The target was a Gcp-like domain-containing protein from Candidatus Pelagibacterales.

Target sequence: MNFLVIDSSLNKICFFSKFNNNCYNKSYESTKNNYDQFSVLLFAFLRENNINLDNIGHLFVNHGPGNFSGIRISIATAKGLAITNKLDLYGFNSNDLKNMNYLEIIDLYDKGKLKKNLIKPHYLS

Starting minibinder sequence: MTLIETGKELVKVLSKPVITGADKKEIKRLFNEIKKLAETASISEKEEFGDMFAKAAAGYDERLDLLN

Computed backbone of the complex, before any changes:
Amino acid sequence: MNFLVIDSSLNKICFFSKFNNNCYNKSYESTKNNYDQFSVLLFAFLRENNINLDNIGHLFVNHGPGNFSGIRISIATAKGLAITNKLDLYGFNSNDLKNMNYLEIIDLYDKGKLKKNLIKPHYLS
Amino acid sequence: MTLIETGKELVKVLSKPVITGADKKEIKRLFNEIKKLAETASISEKEEFGDMFAKAAAGYDERLDLLN
């Protein structure tokens, strides 16, 4: 299964993908400039790893608990991708994954523990 | 209309202070049009749309649920 993960719930912007049996990850500093370029950074991650969105069927976004700015921009970016590409969007929770092992998201998906499209942000305090 | 032009119209409606029933219908219409336009759009156009949409739509999570 080819999938993409967007996780900006903590103090780093994290992108992960399993694509054609290979795993790719990249992190960026959680700066205002990087938040202002969030979608640009995502497309750069896809491009540098030759990841084709037409072959990604599932997108997972961390909707919290987490950093206010990171959660807001990551959900909006994920929705934008879902509108312009044929992929299914799911939200996951910071507490759903142990040690942010994004490969574990497949197990949660298979067990039906993730909500499709109805993604409400959960901000810290 | 292009993908970008239609995207700008969608963002404009999503950003209104109050969303009426007519606005909800317009959002759904624009959403469907964007999906159609995206089928033939270049990756460069999708990247530009994504950037514009994310910047304008951040924080409107409840209104974004209308797109489903």

Every structure and effect reported here came from a computed prediction of the interface, not from measurement.

The first step was p.Phe49Leu, in the binder's third helix, and its predicted effect was strongly negative. Phe49 had rested against Ile83 and Thr84 on a target helix, whereas the leucine variant could not be placed on the target with confidence. Leucine is also hydrophobic, so the size or flat shape of the ring probably mattered. The starting design remained the baseline.

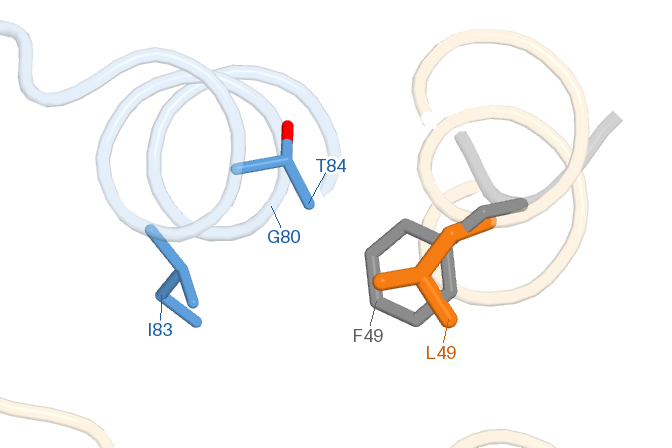
The binder's p.Phe49Leu is shown with the old side chain in gray, the new one in orange, and target residues Gly80, Ile83 and Thr84 in blue. The close-ups each come from a single predicted structure, whose polar contacts are dashed; the discussion ignores those that don't recur across predictions.

Next, p.Ile43Trp, earlier in the same helix, was predicted to be harmless. Isoleucine had touched only the target's Phe43, while tryptophan also reached Leu46, Asn52 and Leu53, and the binder's Leu64 picked up target Ala76. A wider footprint did not make a better design here, and the mutation was not kept.

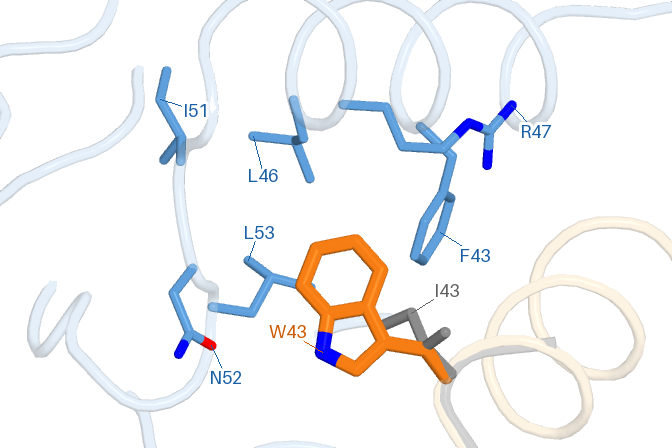
The p.Ile43Trp site is shown with target residues Phe43, Leu46, Asn52 and Leu53.

The mutation p.Ala54Tyr, also in the third helix, was predicted to destabilize the complex severely. The alanine's methyl group had sat against the target's Ala76 and Thr77, and with tyrosine no reliable arrangement of the two proteins emerged. The helices probably approached too closely here to admit a large aromatic ring. Alanine stayed.

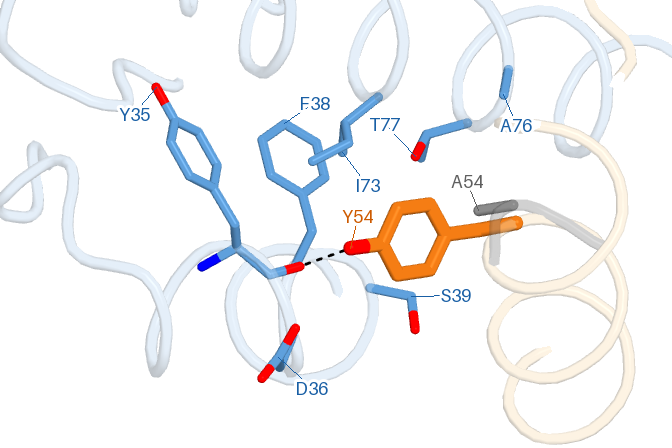
Target residues including Ser39, Ile73, Ala76 and Thr77 are drawn around p.Ala54Tyr.

For p.Lys46Asn, the predicted effect was strongly negative. From the third helix, Lys46 had formed hydrogen bonds to the target's Asn85 and to the backbone of Thr84; the variant had no dependable position on the target. Asparagine can form hydrogen bonds too, but it may have been too short to reach this end of the target helix. The baseline was unchanged.

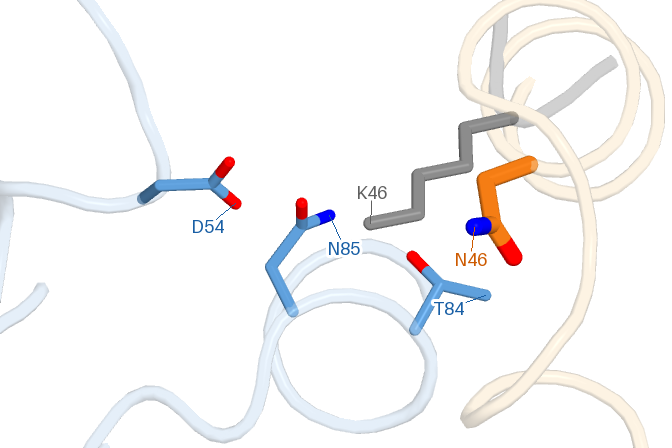
The mutation p.Lys46Asn appears beside target residues Asp54, Thr84 and Asn85.

The following step, p.Leu64His + p.Asn68Gly, altered the fourth helix and the binder's last residue and was predicted to be neutral. Leu64 had leaned on the target's Lys79, while Asn68 had touched target Asn117 and hydrogen-bonded to its backbone. Neither replacement held a steady contact. The binder's Phe49 also lost target Ile83, and its Asp61 lost target Pro121. The contacts did not explain why these losses cost so little, and the pair was not adopted.

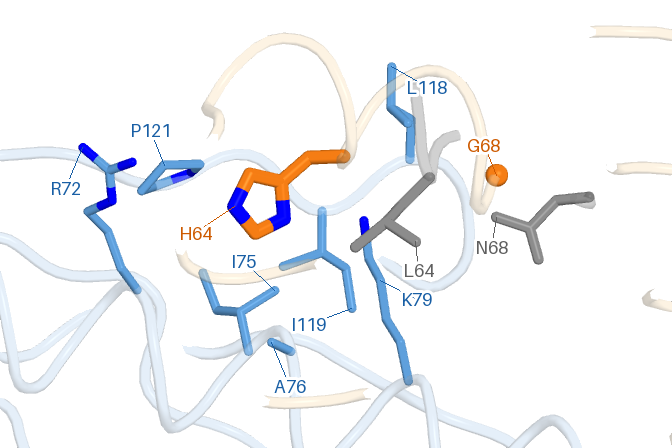
The pair p.Leu64His + p.Asn68Gly is shown with target residues including Ala76, Lys79 and Leu118.

In the third helix, p.Lys46Glu + p.Glu47Asp was predicted to be very harmful. In the baseline, Lys46 made its hydrogen bonds while Glu47 lay against the target's Phe43 and formed a salt bridge with target Arg47. The double variant gave no trustworthy complex. One mutation reversed a charge and the other shortened an acidic side chain, so either or both could have been responsible. Both were dropped.

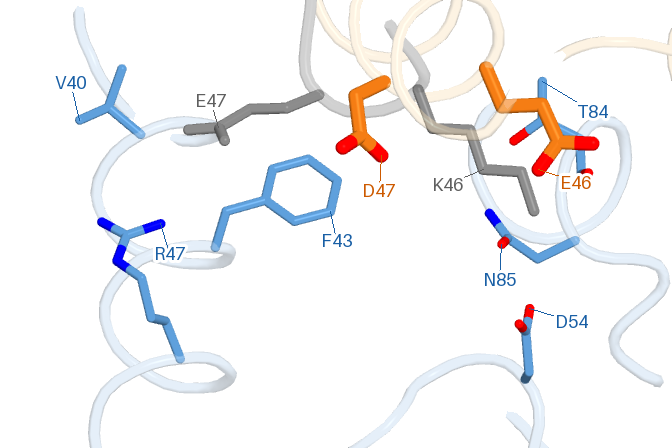
Target residues Phe43, Arg47, Asp54, Thr84 and Asn85 accompany p.Lys46Glu + p.Glu47Asp.

A large destabilization of the complex was predicted for p.Phe49Ser. Without the ring that had covered the target's Ile83 and Thr84, the binder's placement became uncertain. Small, polar serine offers little surface to such a patch, and the result agreed with the inference from leucine that this position needed a broad nonpolar face. Phe49 was retained.

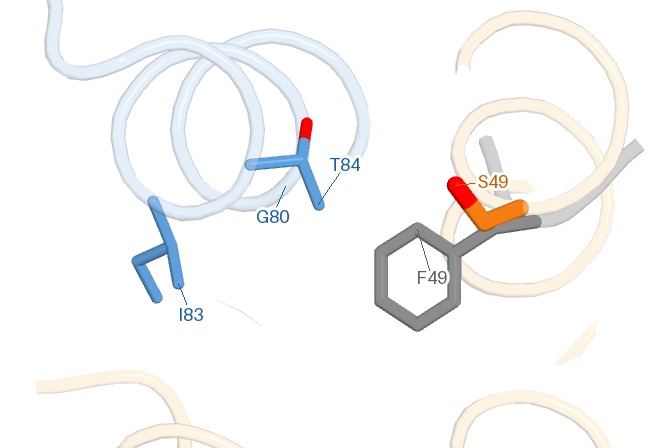
The mutation p.Phe49Ser is drawn with the target's Gly80, Ile83 and Thr84.

Combining p.Phe49Tyr + p.Ala54Gly had a strongly negative predicted effect. The original residues had met the target at Ile83 and Thr84 and at Ala76 and Thr77, respectively, but the variant's structure was too uncertain for contacts to be read. Burying tyrosine's hydroxyl may have been costly, while glycine removes a methyl group and tends to loosen a helix. The step could not separate these explanations, and the baseline stood.

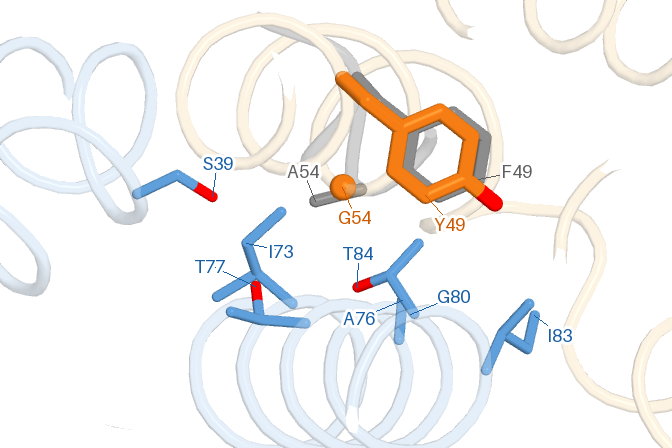
The pair p.Phe49Tyr + p.Ala54Gly is shown with target residues including Ala76, Thr77, Ile83 and Thr84.

The mutation p.Gly50Val, in the third helix, was predicted to stabilize the complex. Glycine had only grazed the target's Ser39, whereas valine nestled against Phe43 and Leu81, plausibly filling a hydrophobic space that had been left empty. The binder's Asp51 gained a hydrogen bond to target Ser39, and its Phe53 reached target Ala76.

Some contacts went the other way: binder Ile43 left target Phe43, and binder Lys46 lost both hydrogen bonds, which were evidently dispensable in this setting. The Val50 design became the baseline.

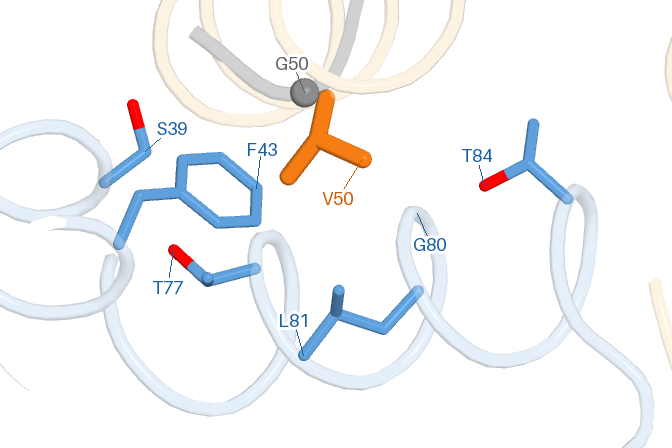
Target residues including Ser39, Phe43 and Leu81 surround p.Gly50Val.

On this baseline, p.Phe49Trp was predicted to be harmful. Phenylalanine had been touching the target's Thr84, and tryptophan spread over Gly80, Ile83 and Thr84, while the binder's Phe53 lost target Ala76. The larger ring may have nudged the neighboring helical turn out of place, suggesting that fit mattered more than bulk. It was not carried forward.

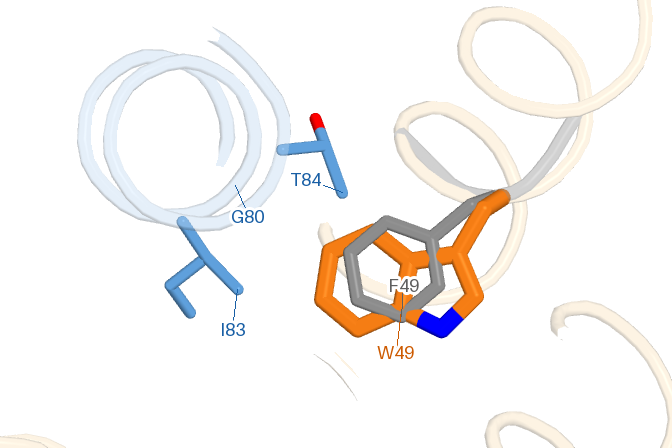
The p.Phe49Trp site appears with target residues Gly80, Ile83 and Thr84.

The predicted effect of p.Ala38Leu + p.Phe49Val, spanning the second and third helices, was negative. Leu38 added the target's Ile83 to the Thr84 contact that alanine had made, and Val49 still touched Thr84. The binder's Val50 and Asp51 gained packing against target Thr84 and Ser39, respectively, but its Ile34 lost target Ile83, and its Phe53 and Ala54 both lost target Ala76. Moving bulk between helices may have shifted how the binder sat, though neither mutation could be blamed alone. The pair was set aside.

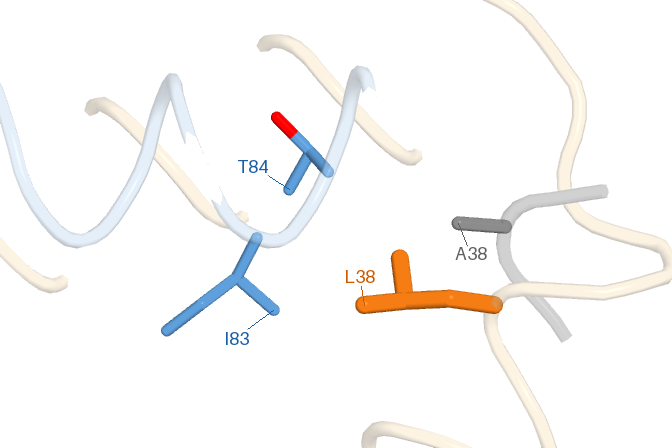
The mutation p.Ala38Leu is shown beside the target's Ile83 and Thr84.

With p.Val50Thr, essentially no change in stability was predicted. Threonine preserved valine's contacts with the target's Phe43 and Leu81 and added Gly80. The two side chains have nearly the same branched shape, so filling the space seemed more important than being entirely nonpolar. The baseline kept valine.

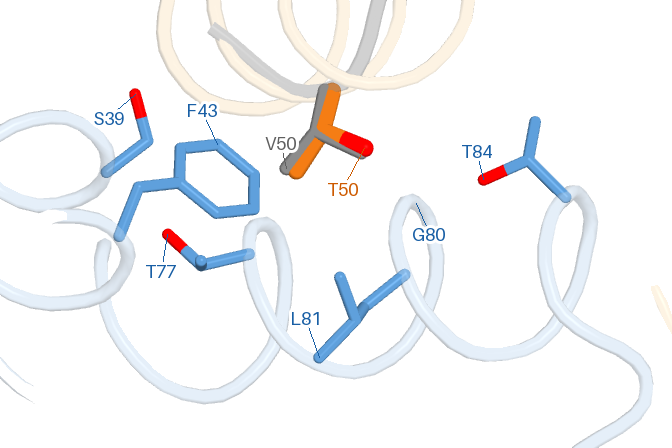
Target residues including Phe43, Gly80 and Leu81 are drawn around p.Val50Thr.

The third-helix mutation p.Glu47Tyr was predicted to be harmless. Tyrosine still lay against the target's Phe43 but gave up the salt bridge to target Arg47. Elsewhere, binder Leu64 gained target Lys79 and binder Phe53 lost target Ala76. The charge pair appeared replaceable, perhaps because aromatic packing compensated for it. With nothing gained, Glu47 stayed.

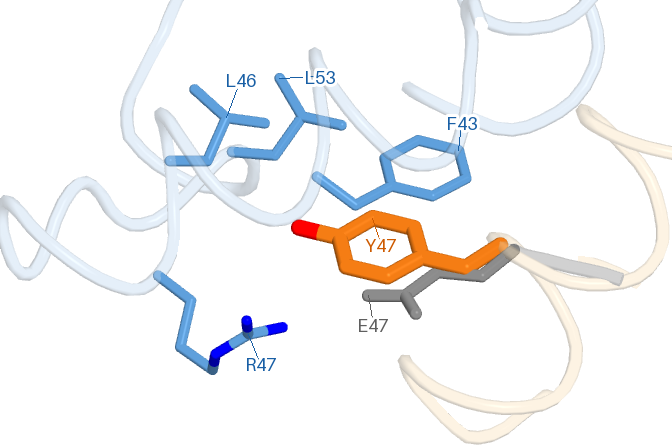
The mutation p.Glu47Tyr appears with target residues Phe43, Leu46, Arg47 and Leu53.

In the fourth helix, p.Asp61Val + p.Asp65Asn was predicted to stabilize the complex greatly. Asp61 had touched the target's Pro121 and hydrogen-bonded to Tyr123; valine gave up that bond and fitted against Arg72, Ile75 and Pro121. Asp65 had only brushed the target's Leu118 and Ile119, whereas asparagine settled on Leu118 and formed a hydrogen bond to the backbone of Ile119. Nearby, the backbone of binder Gly59 gained a hydrogen bond to target Arg72, and binder Glu62 formed a salt bridge with that arginine and touched Pro121. The binder's Phe53 and Ala54 lost target Ala76.

Charged groups are costly to bury, so this largely nonpolar surface probably suited two neutral side chains better than two aspartates. The share due to each mutation was unknown, and both entered the baseline.

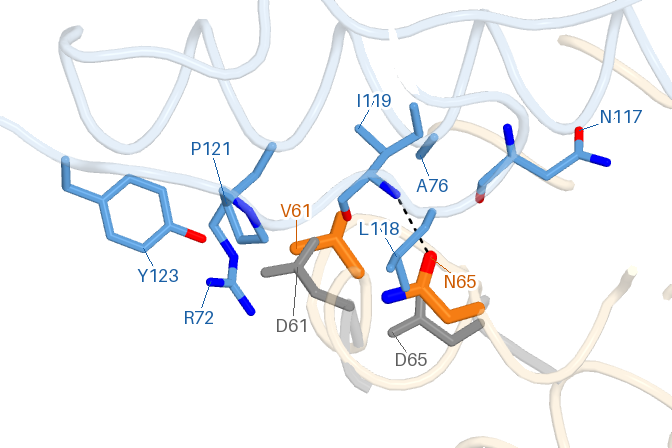
The pair p.Asp61Val + p.Asp65Asn is shown with target residues including Arg72, Leu118, Ile119, Pro121 and Tyr123.

Back in the third helix, p.Asp51Asn had a neutral predicted effect. Aspartate and asparagine each formed a hydrogen bond to the target's Ser39, as might be expected of a hydroxyl partner that does not require a charge. Asp51 remained in the baseline.

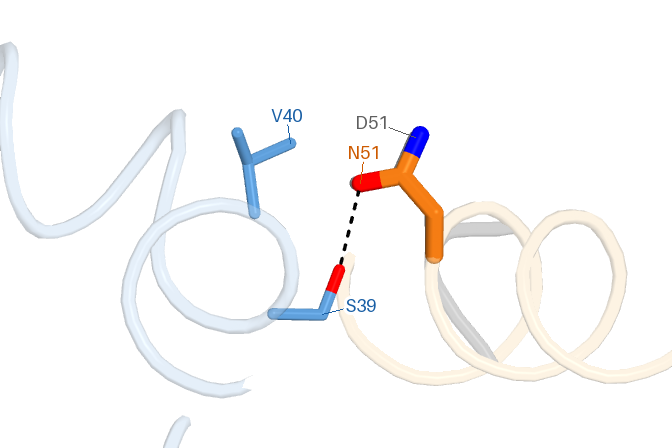
The target's Ser39 and Val40 are drawn beside p.Asp51Asn.

The step p.Phe31Val + p.Ala56Gly, in the second and third helices, was predicted to be helpful. Phe31 had rested on the target's Ile83, which valine scarcely reached, and position 56 had no steady target contact before or after. The binder's Phe49 and Leu67 now met Ile83, and its Ala54 regained target Ala76. Meanwhile, binder Glu39 lost its packing and salt bridge with target Lys86, and binder Leu67 lost a backbone hydrogen bond to target Lys79.

Removing the ring may have let other side chains close around Ile83, but an indirect contribution from Gly56 could not be excluded. Both mutations were carried into the new baseline.

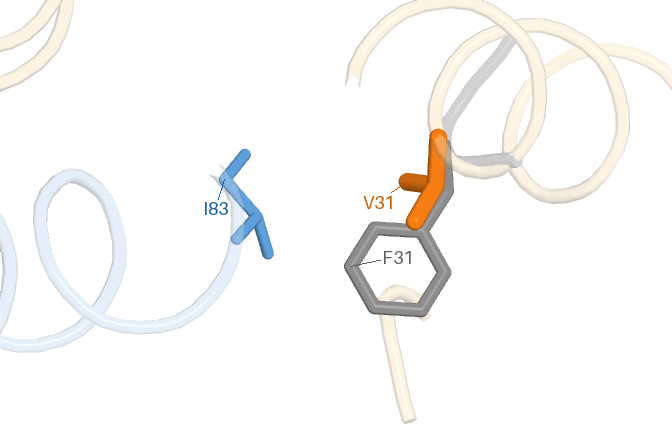
The mutation p.Phe31Val is shown next to target residue Ile83.

For p.Lys46His, the prediction was neither stabilizing nor destabilizing. By now lysine simply lay against the target's Thr84. Histidine touched Phe43 and Thr84 and hydrogen-bonded to Thr84 and Asn85, while target Ile83 gained the binder's Lys35 and lost its Phe49. Histidine may have supplied reach that asparagine lacked, although the two were tried on different baselines. Lysine was kept.

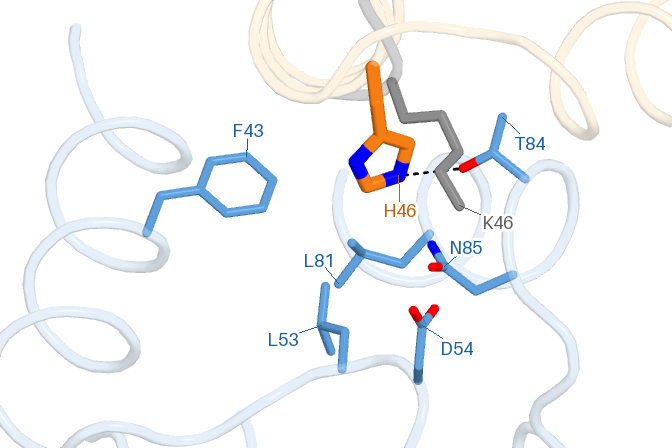
Target residues including Phe43, Thr84 and Asn85 surround p.Lys46His.

Together, p.Val18Thr + p.Asp51Glu were predicted to be harmless. Position 18, in a binder loop, made no lasting target contact with either side chain. Glu51 lost aspartate's hydrogen bond to the target's Ser39 and only skimmed Ser39 and Val40, suggesting that the bond contributed little. The baseline did not change.

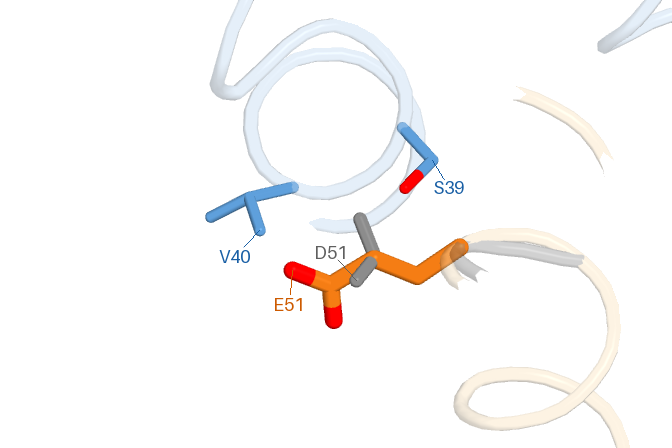
The p.Asp51Glu site appears with target residues Ser39 and Val40.

The combination p.Val50Thr + p.Asn65Ser left predicted stability about the same. Threonine again held the target's Phe43 and Leu81, but serine lost asparagine's contacts with Leu118 and Ile119. Binder Glu39 regained its salt bridge to target Lys86 and binder Leu67 touched target Lys79, while the binder's Phe49 and Leu64 lost target Ile83 and Ala76, respectively. This hinted that the earlier gain in the fourth helix owed more to Val61, or to removing negative charge, than to the contacts of Asn65. Neither mutation was adopted.

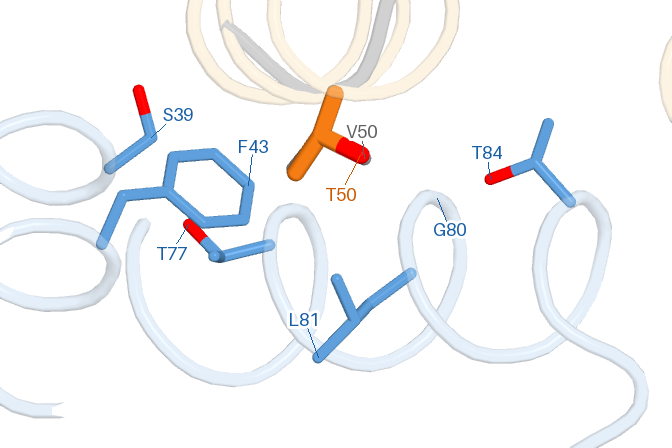
The mutation p.Val50Thr is drawn with target residues including Phe43, Leu81 and Thr84.

The best design overall carried p.Phe31Val + p.Gly50Val + p.Ala56Gly + p.Asp61Val + p.Asp65Asn. It was predicted to form a much more stable complex than the starting design, and its interface was modelled with confidence.

Final minibinder sequence: MTLIETGKELVKVLSKPVITGADKKEIKRLVNEIKKLAETASISEKEEFVDMFAKGAAGYVERLNLLN

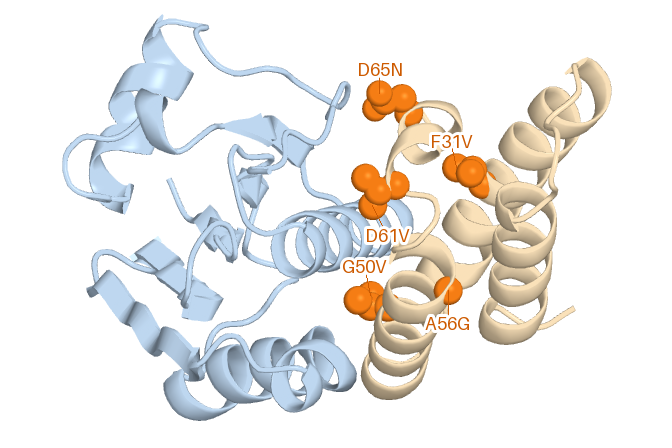
The whole final complex is shown with the target in pale blue, the binder in pale orange, and the side chains that differ from the start as orange spheres.

Overall, the predictions favored a binder whose third helix fitted closely along the target's helical surface from Arg72 to Thr84 and reached across to target Phe43. At binder position 49 they preferred phenylalanine, lying over target Gly80, Ile83 and Thr84. Position 50 did best with a compact branched side chain, valine or threonine, against target Phe43 and Leu81, and position 54 with alanine against target Ala76 and Thr77. Lysine or histidine served at position 46, near target Thr84, while binder positions 47 and 51 tolerated the loss of a salt bridge or hydrogen bond.

In the fourth helix, the predictions favored valine at 61, facing target Arg72, Ile75 and Pro121, together with a neutral residue at 65. In that arrangement the binder's Glu62 and the backbone of its Ala58 and Gly59 also engaged Arg72. Valine at 31 and glycine at 56 were favored as a pair.

The changes that the predictions advised against were smaller or larger replacements for the binder's Phe49, a bulky ring at 54, asparagine at 46, and Glu46 combined with Asp47. Leaving glycine at 50 or aspartates at both 61 and 65 was also disfavored. Extra contacts alone were an unreliable guide, and the modelled complex did best when side chains matched the size and polarity of the surface they faced.